The target was an ester cyclase from Pseudomonadota, or possibly one domain of it. Its binding site spanned helices, strands and loops, and was addressed by a three-helix minibinder of 63 residues. All structures and binding effects described here were computed, and none was measured.

Target sequence: MPTLQDVYLACLDCLNRQAFDELGTFVDDTVEHNGRPFGLSGYRDMLVNDFADIPDLRFEADILVSDANRIAARLSFDCTPKAAFMGLPVNGRKVQFCEHVFYEFGHNKIRRVWSVIDKAAIEHPLG

Starting binder sequence: MRFEEREFENGKEALSEYVRLVMSGELNEEEKEEAEEYILDKYPELAGILQIAEAIIEAYLNR

Computed backbone of the complex, before any changes:
Amino acid sequence: MPTLQDVYLACLDCLNRQAFDELGTFVDDTVEHNGRPFGLSGYRDMLVNDFADIPDLRFEADILVSDANRIAARLSFDCTPKAAFMGLPVNGRKVQFCEHVFYEFGHNKIRRVWSVIDKAAIEHPLG
Amino acid sequence: MRFEEREFENGKEALSEYVRLVMSGELNEEEKEEAEEYILDKYPELAGILQIAEAIIEAYLNR
């Protein structure tokens, strides 16, 4: 039987393959993101937009902690936002940042996500 | 005119204007929160990009 962490890592692999049509394997139809009722389609649309603006986005877990139905993760990113990224002068440079995220699972699917970006790793991306 | 009263053609236009206003310092903290809530309510598909953009702005402005 796969552990909850095994399930979560398979989800990250799904994201990294951009296999968005498979996302329902890992994400509940009623998923909430930062307190908002995104639903599976909204969660998928958010990720599609993330990859559209940051094509080399890649989810890599640095720290994973879990209990029976929750995961806490620190994810690290090293990616290249498009040059016209909301008018910010990123200019095709690589940006490094981390995300601190809690997940609540039900029936091995993500039901709630609480996410914040740890901007400490960004202090050099614009200059 | 308040950010939430403006008409945007799409979410990217709204987010780009939000970024411009934050970078120029034209919004106080309450106005930033209201604009953020407006974008998240109208264009939830941009939630991830908004969060990343805000982190980059804050790192830049507070370096």

The target offered a nonpolar surface that included F85, M86, L88, F97, I117, I122 and L126, alongside the charged R36, D45, D50, D53 and K119. The binder's third helix made most of the contacts, supported by the other helices and the preceding loop. Each mutant was built on, and compared with, the best design up to that point, called the working design. All changes were to the binder.

## Mutant 1: S16K/E37R

S16, in the first helix, only grazed target M86, while E37, in the second, formed a salt bridge with target R36. Once S16K/E37R was introduced, binding was expected to increase relative to the starting design. K16 lay against M86, as did binder K12, whereas R37 gave up the salt bridge. The long aliphatic stem of lysine may have covered the methionine better than serine could, although this pair alone did not separate the two effects. Both changes were carried forward.

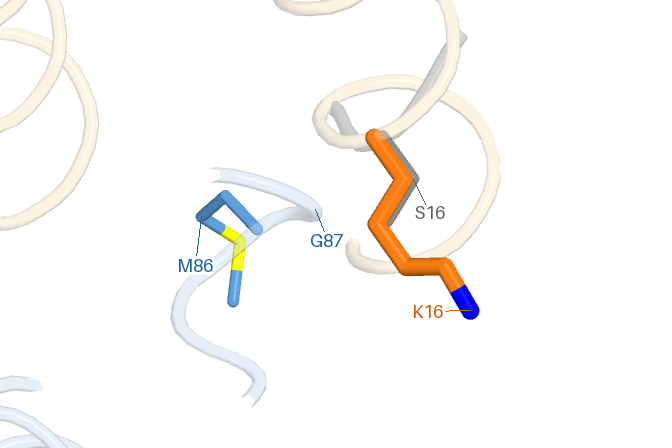
S16K beside target M86 and G87, with the old side chain in gray, the new one in orange and target residues in blue. Dashes in these pictures mark polar contacts in a single prediction; the discussion ignores those that don't recur across predictions.

## Mutant 2: A53L

A53, in the third helix, made only marginal contact with target F85 and L88. Following A53L, the complex was predicted to be more stable. Leucine reached F85, M86 and L88, probably filling nonpolar space that a methyl group had left open. Binder E54 also gained a salt bridge with target K119, although binder K32 came near that same positive charge. A53L joined the working design.

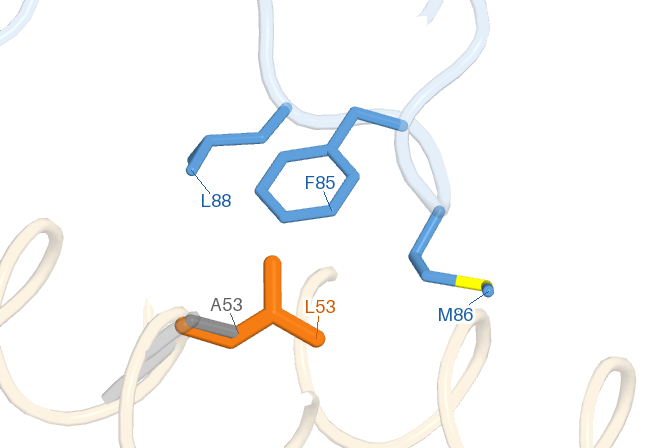
A53L with target F85, M86 and L88.

## Mutant 3: K12L/A59V

K12, in the first helix, paired with target D53 and touched M86; A59, in the third, rested against target I122 and P125. K12L/A59V brought predicted binding below that of the working design. L12 contacted F85 instead of its former partners, and V59 added contact with K119. Binder I52 and I56 lost touch with F85 and L88, respectively. Either the missing salt bridge or a displacement by the bulkier valine could have been responsible, and neither change was kept.

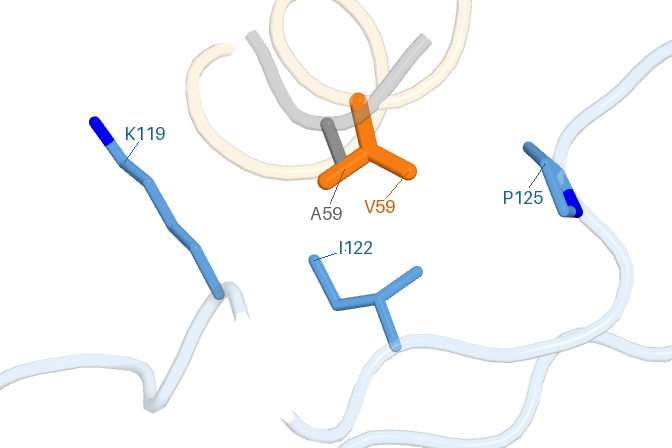
A59V with target K119, I122 and P125.

## Mutant 4: L40P/I56V

L40, in the second helix, lay against target R36, and I56, in the third, met target L88, V95 and L126. Predicted affinity following L40P/I56V fell far below that of the working design, and no reliable bound arrangement emerged. Proline lacks the backbone NH needed for helical hydrogen bonding, while valine offers a nonpolar patch one carbon fewer than isoleucine. Either might have done the damage, and both were discarded.

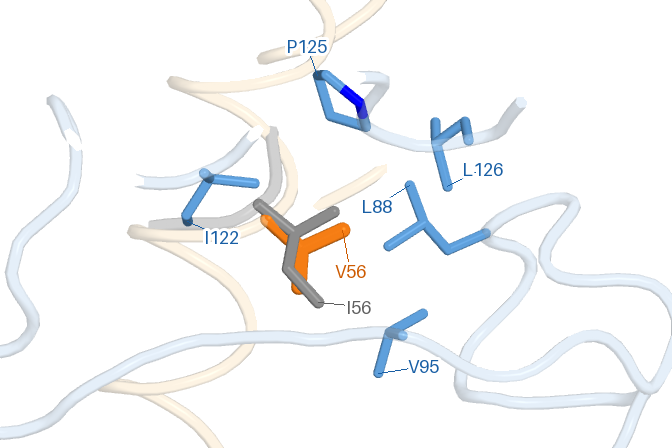
I56V overlaid on the working design's pose, with target L88, V95, I122, P125 and L126.

## Mutant 5: A55N

A55, in the third helix, sat against target I117. With A55N in place, binding was expected to decrease sharply relative to the working design. The mutant could not be placed on the target with confidence. Asparagine presumably brought a larger, polar group to a close nonpolar contact, and it also favors helices less than alanine does. Alanine was retained.

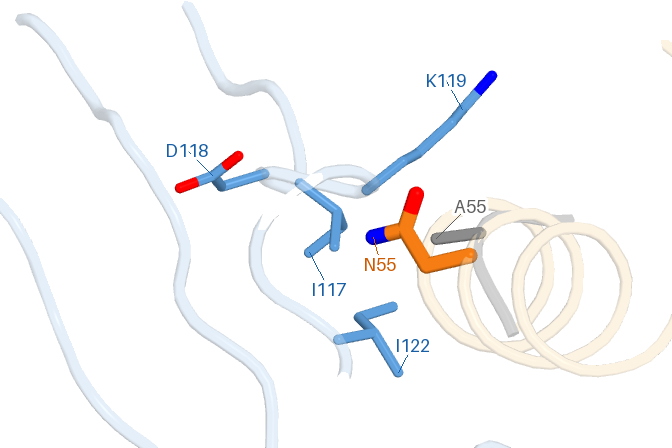
A55N overlaid on the working design's pose, with target I117, D118, K119 and I122.

## Mutant 6: L53S

L53 contacted target F85, M86 and L88 from the third helix. Following L53S, the modelled complex was far less stable, and its geometry became uncertain. A short, polar serine would be unlikely to cover this hydrophobic cluster. The predicted order of leucine, then alanine, then serine suggested that both size and nonpolar character mattered, and leucine stayed.

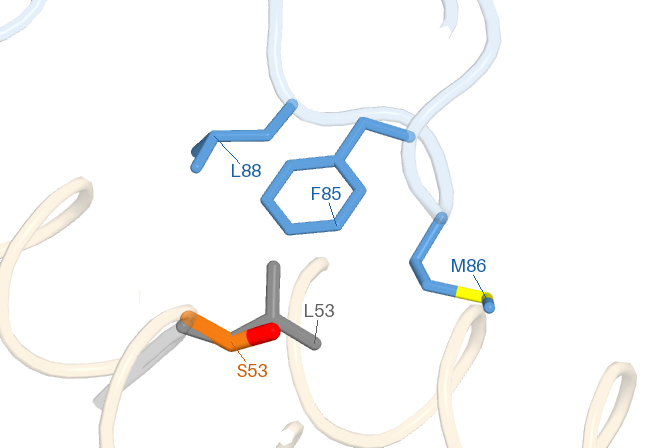
L53S overlaid on the working design's pose, with target F85, M86 and L88.

## Mutant 7: I49F

I49, early in the third helix, made a backbone hydrogen bond to target D50 and nestled among D50, D53, I54 and F85. I49F sent predicted binding well below that of the working design, a large loss. Phenylalanine kept D53 and I54 and reached M86, but lost F85 and D50, including the hydrogen bond. Binder I52 also left F85. The rigid ring probably fitted poorly where a branched aliphatic chain had sat, and the change was rejected.

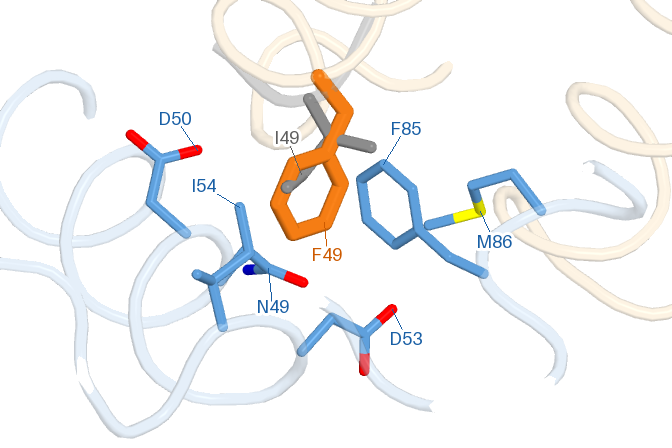
I49F with target N49, D50, D53, I54, F85 and M86.

## Mutant 8: G48N/A55Q

In the third helix, G48 brushed target M46 and D50, while A55 rested on target I117. Affinity following G48N/A55Q was computed to decrease against the working design. N48 contacted M46 and hydrogen-bonded to D50, and Q55 extended from I117 to D118 and A120. However, binder L40 lost target R36 and binder A47 lost target F38, suggesting that the added bulk had shifted the binder. Neither change could be blamed alone, and neither was adopted.

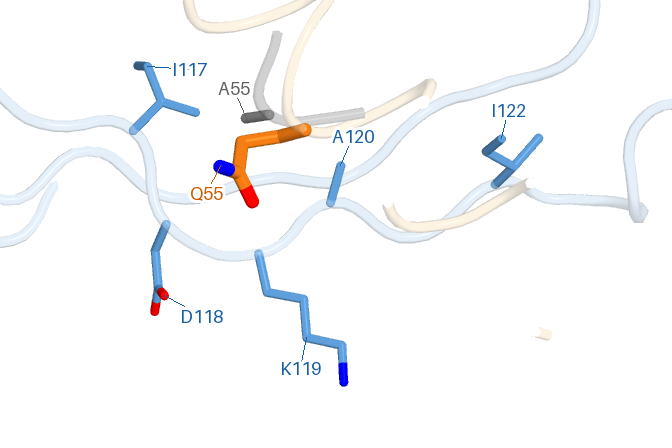
A55Q with target I117, D118, K119, A120 and I122.

## Mutant 9: R37E

R37, in the second helix, scarcely reached target R36. Once R37E restored the original residue, binding was expected to stay about level with the working design. Glutamate re-formed the salt bridge with R36, but such pairs often contribute little when exposed to water. This indifference pointed to S16K as the likelier source of the first mutant's gain. The working design kept R37.

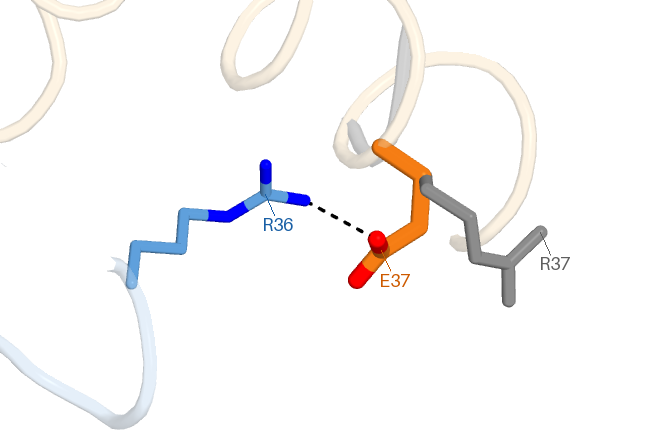
R37E with target R36.

## Mutant 10: L40M

L40, also in the second helix, leaned on target R36. Following L40M, the complex was predicted to be about equally stable. Methionine preserved that contact, although binder A47 lost touch with target M46. Both side chains are nonpolar and suit helices, so either could plausibly lie along the arginine. With no clear gain, L40 remained.

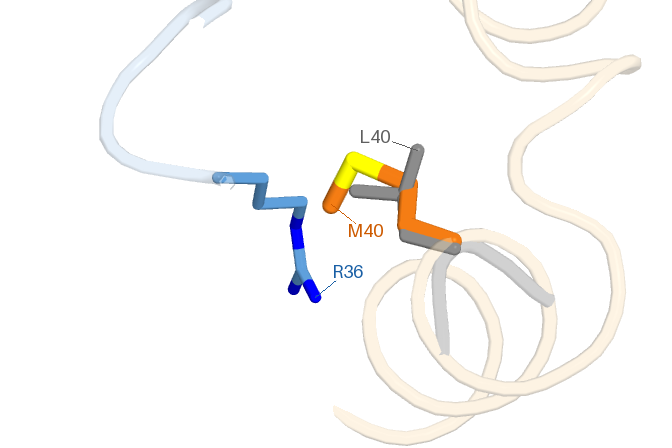
L40M with target R36.

## Mutant 11: K12H

From the first helix, K12 formed a salt bridge with target D53 and contacted M86. K12H left predicted binding essentially flat against the working design. Histidine hydrogen-bonded to D53 and still touched M86. A polar partner for the aspartate thus seemed sufficient without a full positive charge, whereas the earlier leucine could offer neither. K12 was retained.

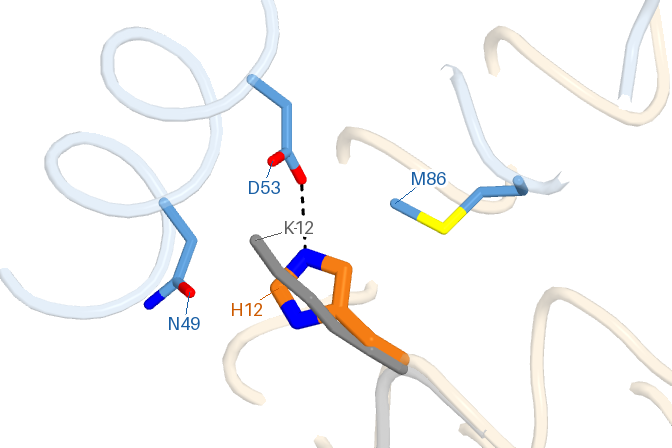
K12H with target N49, D53 and M86.

## Mutant 12: E45L

Binder E45, in the loop before the third helix, lay against target D45 and N49. Modelled affinity following E45L dropped steeply relative to the working design. Leucine touched G42 and D45 but not N49, and binder L40, L46 and A47 lost their contacts with target R36, N49 and F38, respectively. The loop appeared to have shifted, though the contacts did not explain why glutamate was preferred next to another acid. The change was set aside.

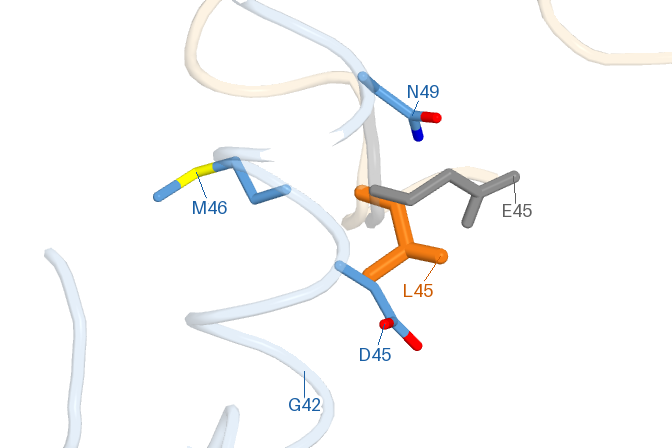
E45L with target G42, D45, M46 and N49.

## Mutant 13: Y60R

Y60, late in the third helix, covered target P125 and L126. Once Y60R was made, binding was expected to decrease greatly relative to the working design, and no dependable model of the complex resulted. Aromatic rings stack well against proline and leucine, and a flexible, charged arginine was probably a poor substitute. Tyrosine was kept.

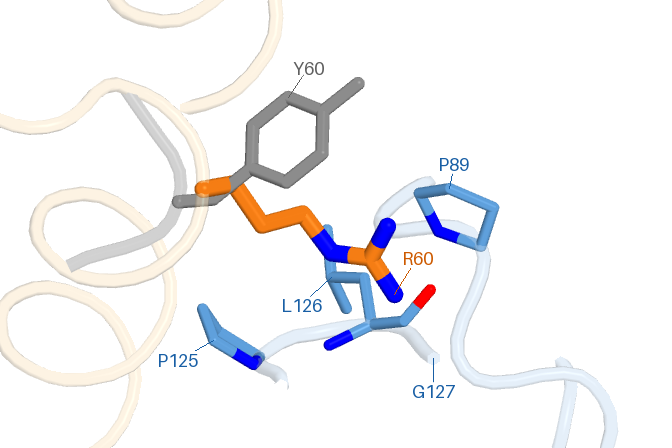
Y60R overlaid on the working design's pose, with target P89, P125, L126 and G127.

## Mutant 14: K16R/I49G

K16, in the first helix, touched target M86; I49, in the third, contacted target D50, D53, I54 and F85. Following K16R/I49G, the computed complex was much less stable. R16 maintained the M86 contact, while G49 kept only the backbone hydrogen bond to D50. Removal of the isoleucine side chain, together with glycine's tendency to weaken helices, was the likelier cause, although it was not tested alone. Both changes were dropped.

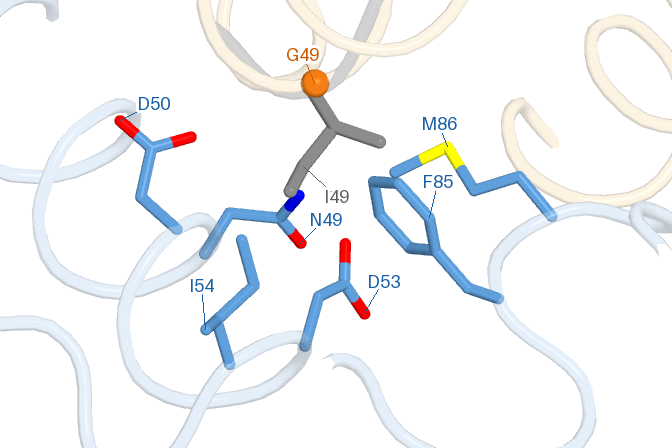
I49G with target N49, D50, D53, I54, F85 and M86.

## Mutant 15: Y60I

Y60 rested on target P125 and L126 at the far end of the third helix. Y60I lowered predicted binding compared with the working design, though less severely than arginine had. Isoleucine contacted P89 instead of either former partner, and binder A59 also lost P125. Nonpolar character alone therefore seemed insufficient without the ring's reach and flat face. The working design was unchanged.

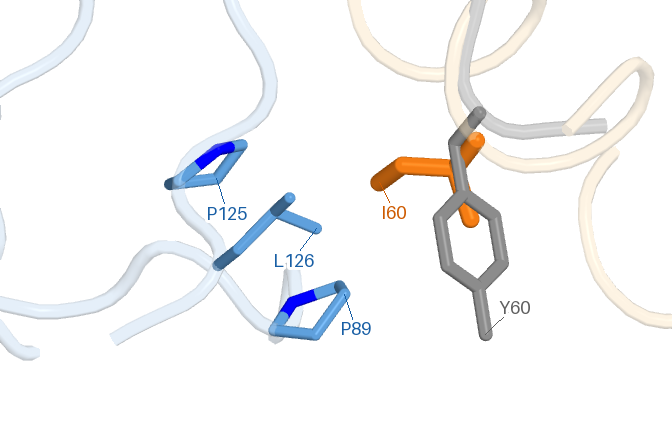
Y60I with target P89, P125 and L126.

## Mutant 16: E45R/E58R

Binder E45, in the loop, met target D45 and N49, while E58, in the third helix, only skimmed target K119. Affinity following E45R/E58R was predicted to be far lower than that of the working design, with no trustworthy bound structure. R58 may have been repelled by K119, and R45 may have disturbed the loop, as leucine had seemed to, despite the nearby D45. Their contributions could not be separated, and neither was carried forward.

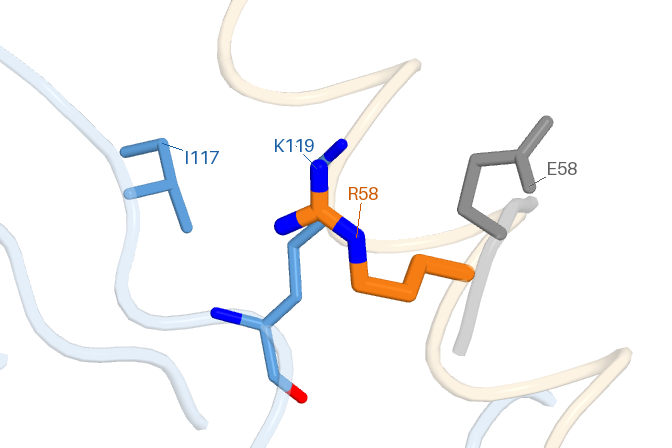
E58R overlaid on the working design's pose, with target I117 and K119.

## The resulting design

The best design overall was mutant 2, carrying S16K/E37R/A53L. It was predicted to bind far better than the starting design, and its interface was modelled with confidence.

Final binder sequence: MRFEEREFENGKEALKEYVRLVMSGELNEEEKEEAERYILDKYPELAGILQILEAIIEAYLNR

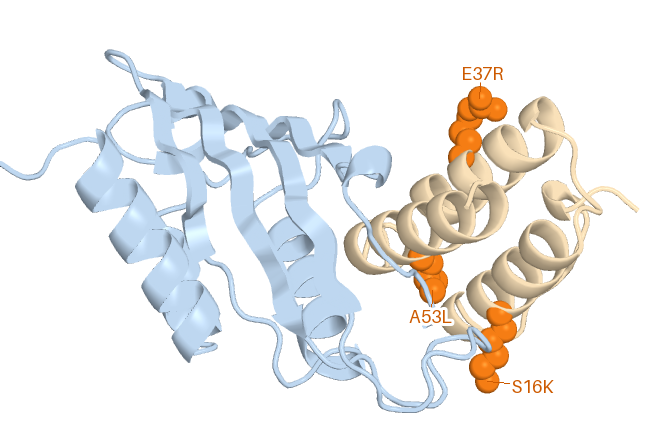
The whole final complex, with the target in pale blue, the binder in pale orange and the side chains that differ from the start as orange spheres.

The predictions favored a third helix presenting well-fitted nonpolar side chains: isoleucine at 49 against target I54 and F85, leucine at 53 against F85, M86 and L88, a small alanine at 55 against I117, and tyrosine at 60 over P125 and L126. Binder I52 and I56 completed this face, and Q51 hydrogen-bonded to target S115, although none of these was changed in isolation.

Around that core, the models favored glutamate at binder position 45, lysine or histidine at 12 facing target D53, and probably a long side chain at 16 over target M86. Position 37 tolerated either charge, and position 40 accepted leucine or methionine. The predictions argued against small or polar residues at 53, amides at 55, phenylalanine and probably glycine at 49, replacement of E45, and loss of the ring at 60.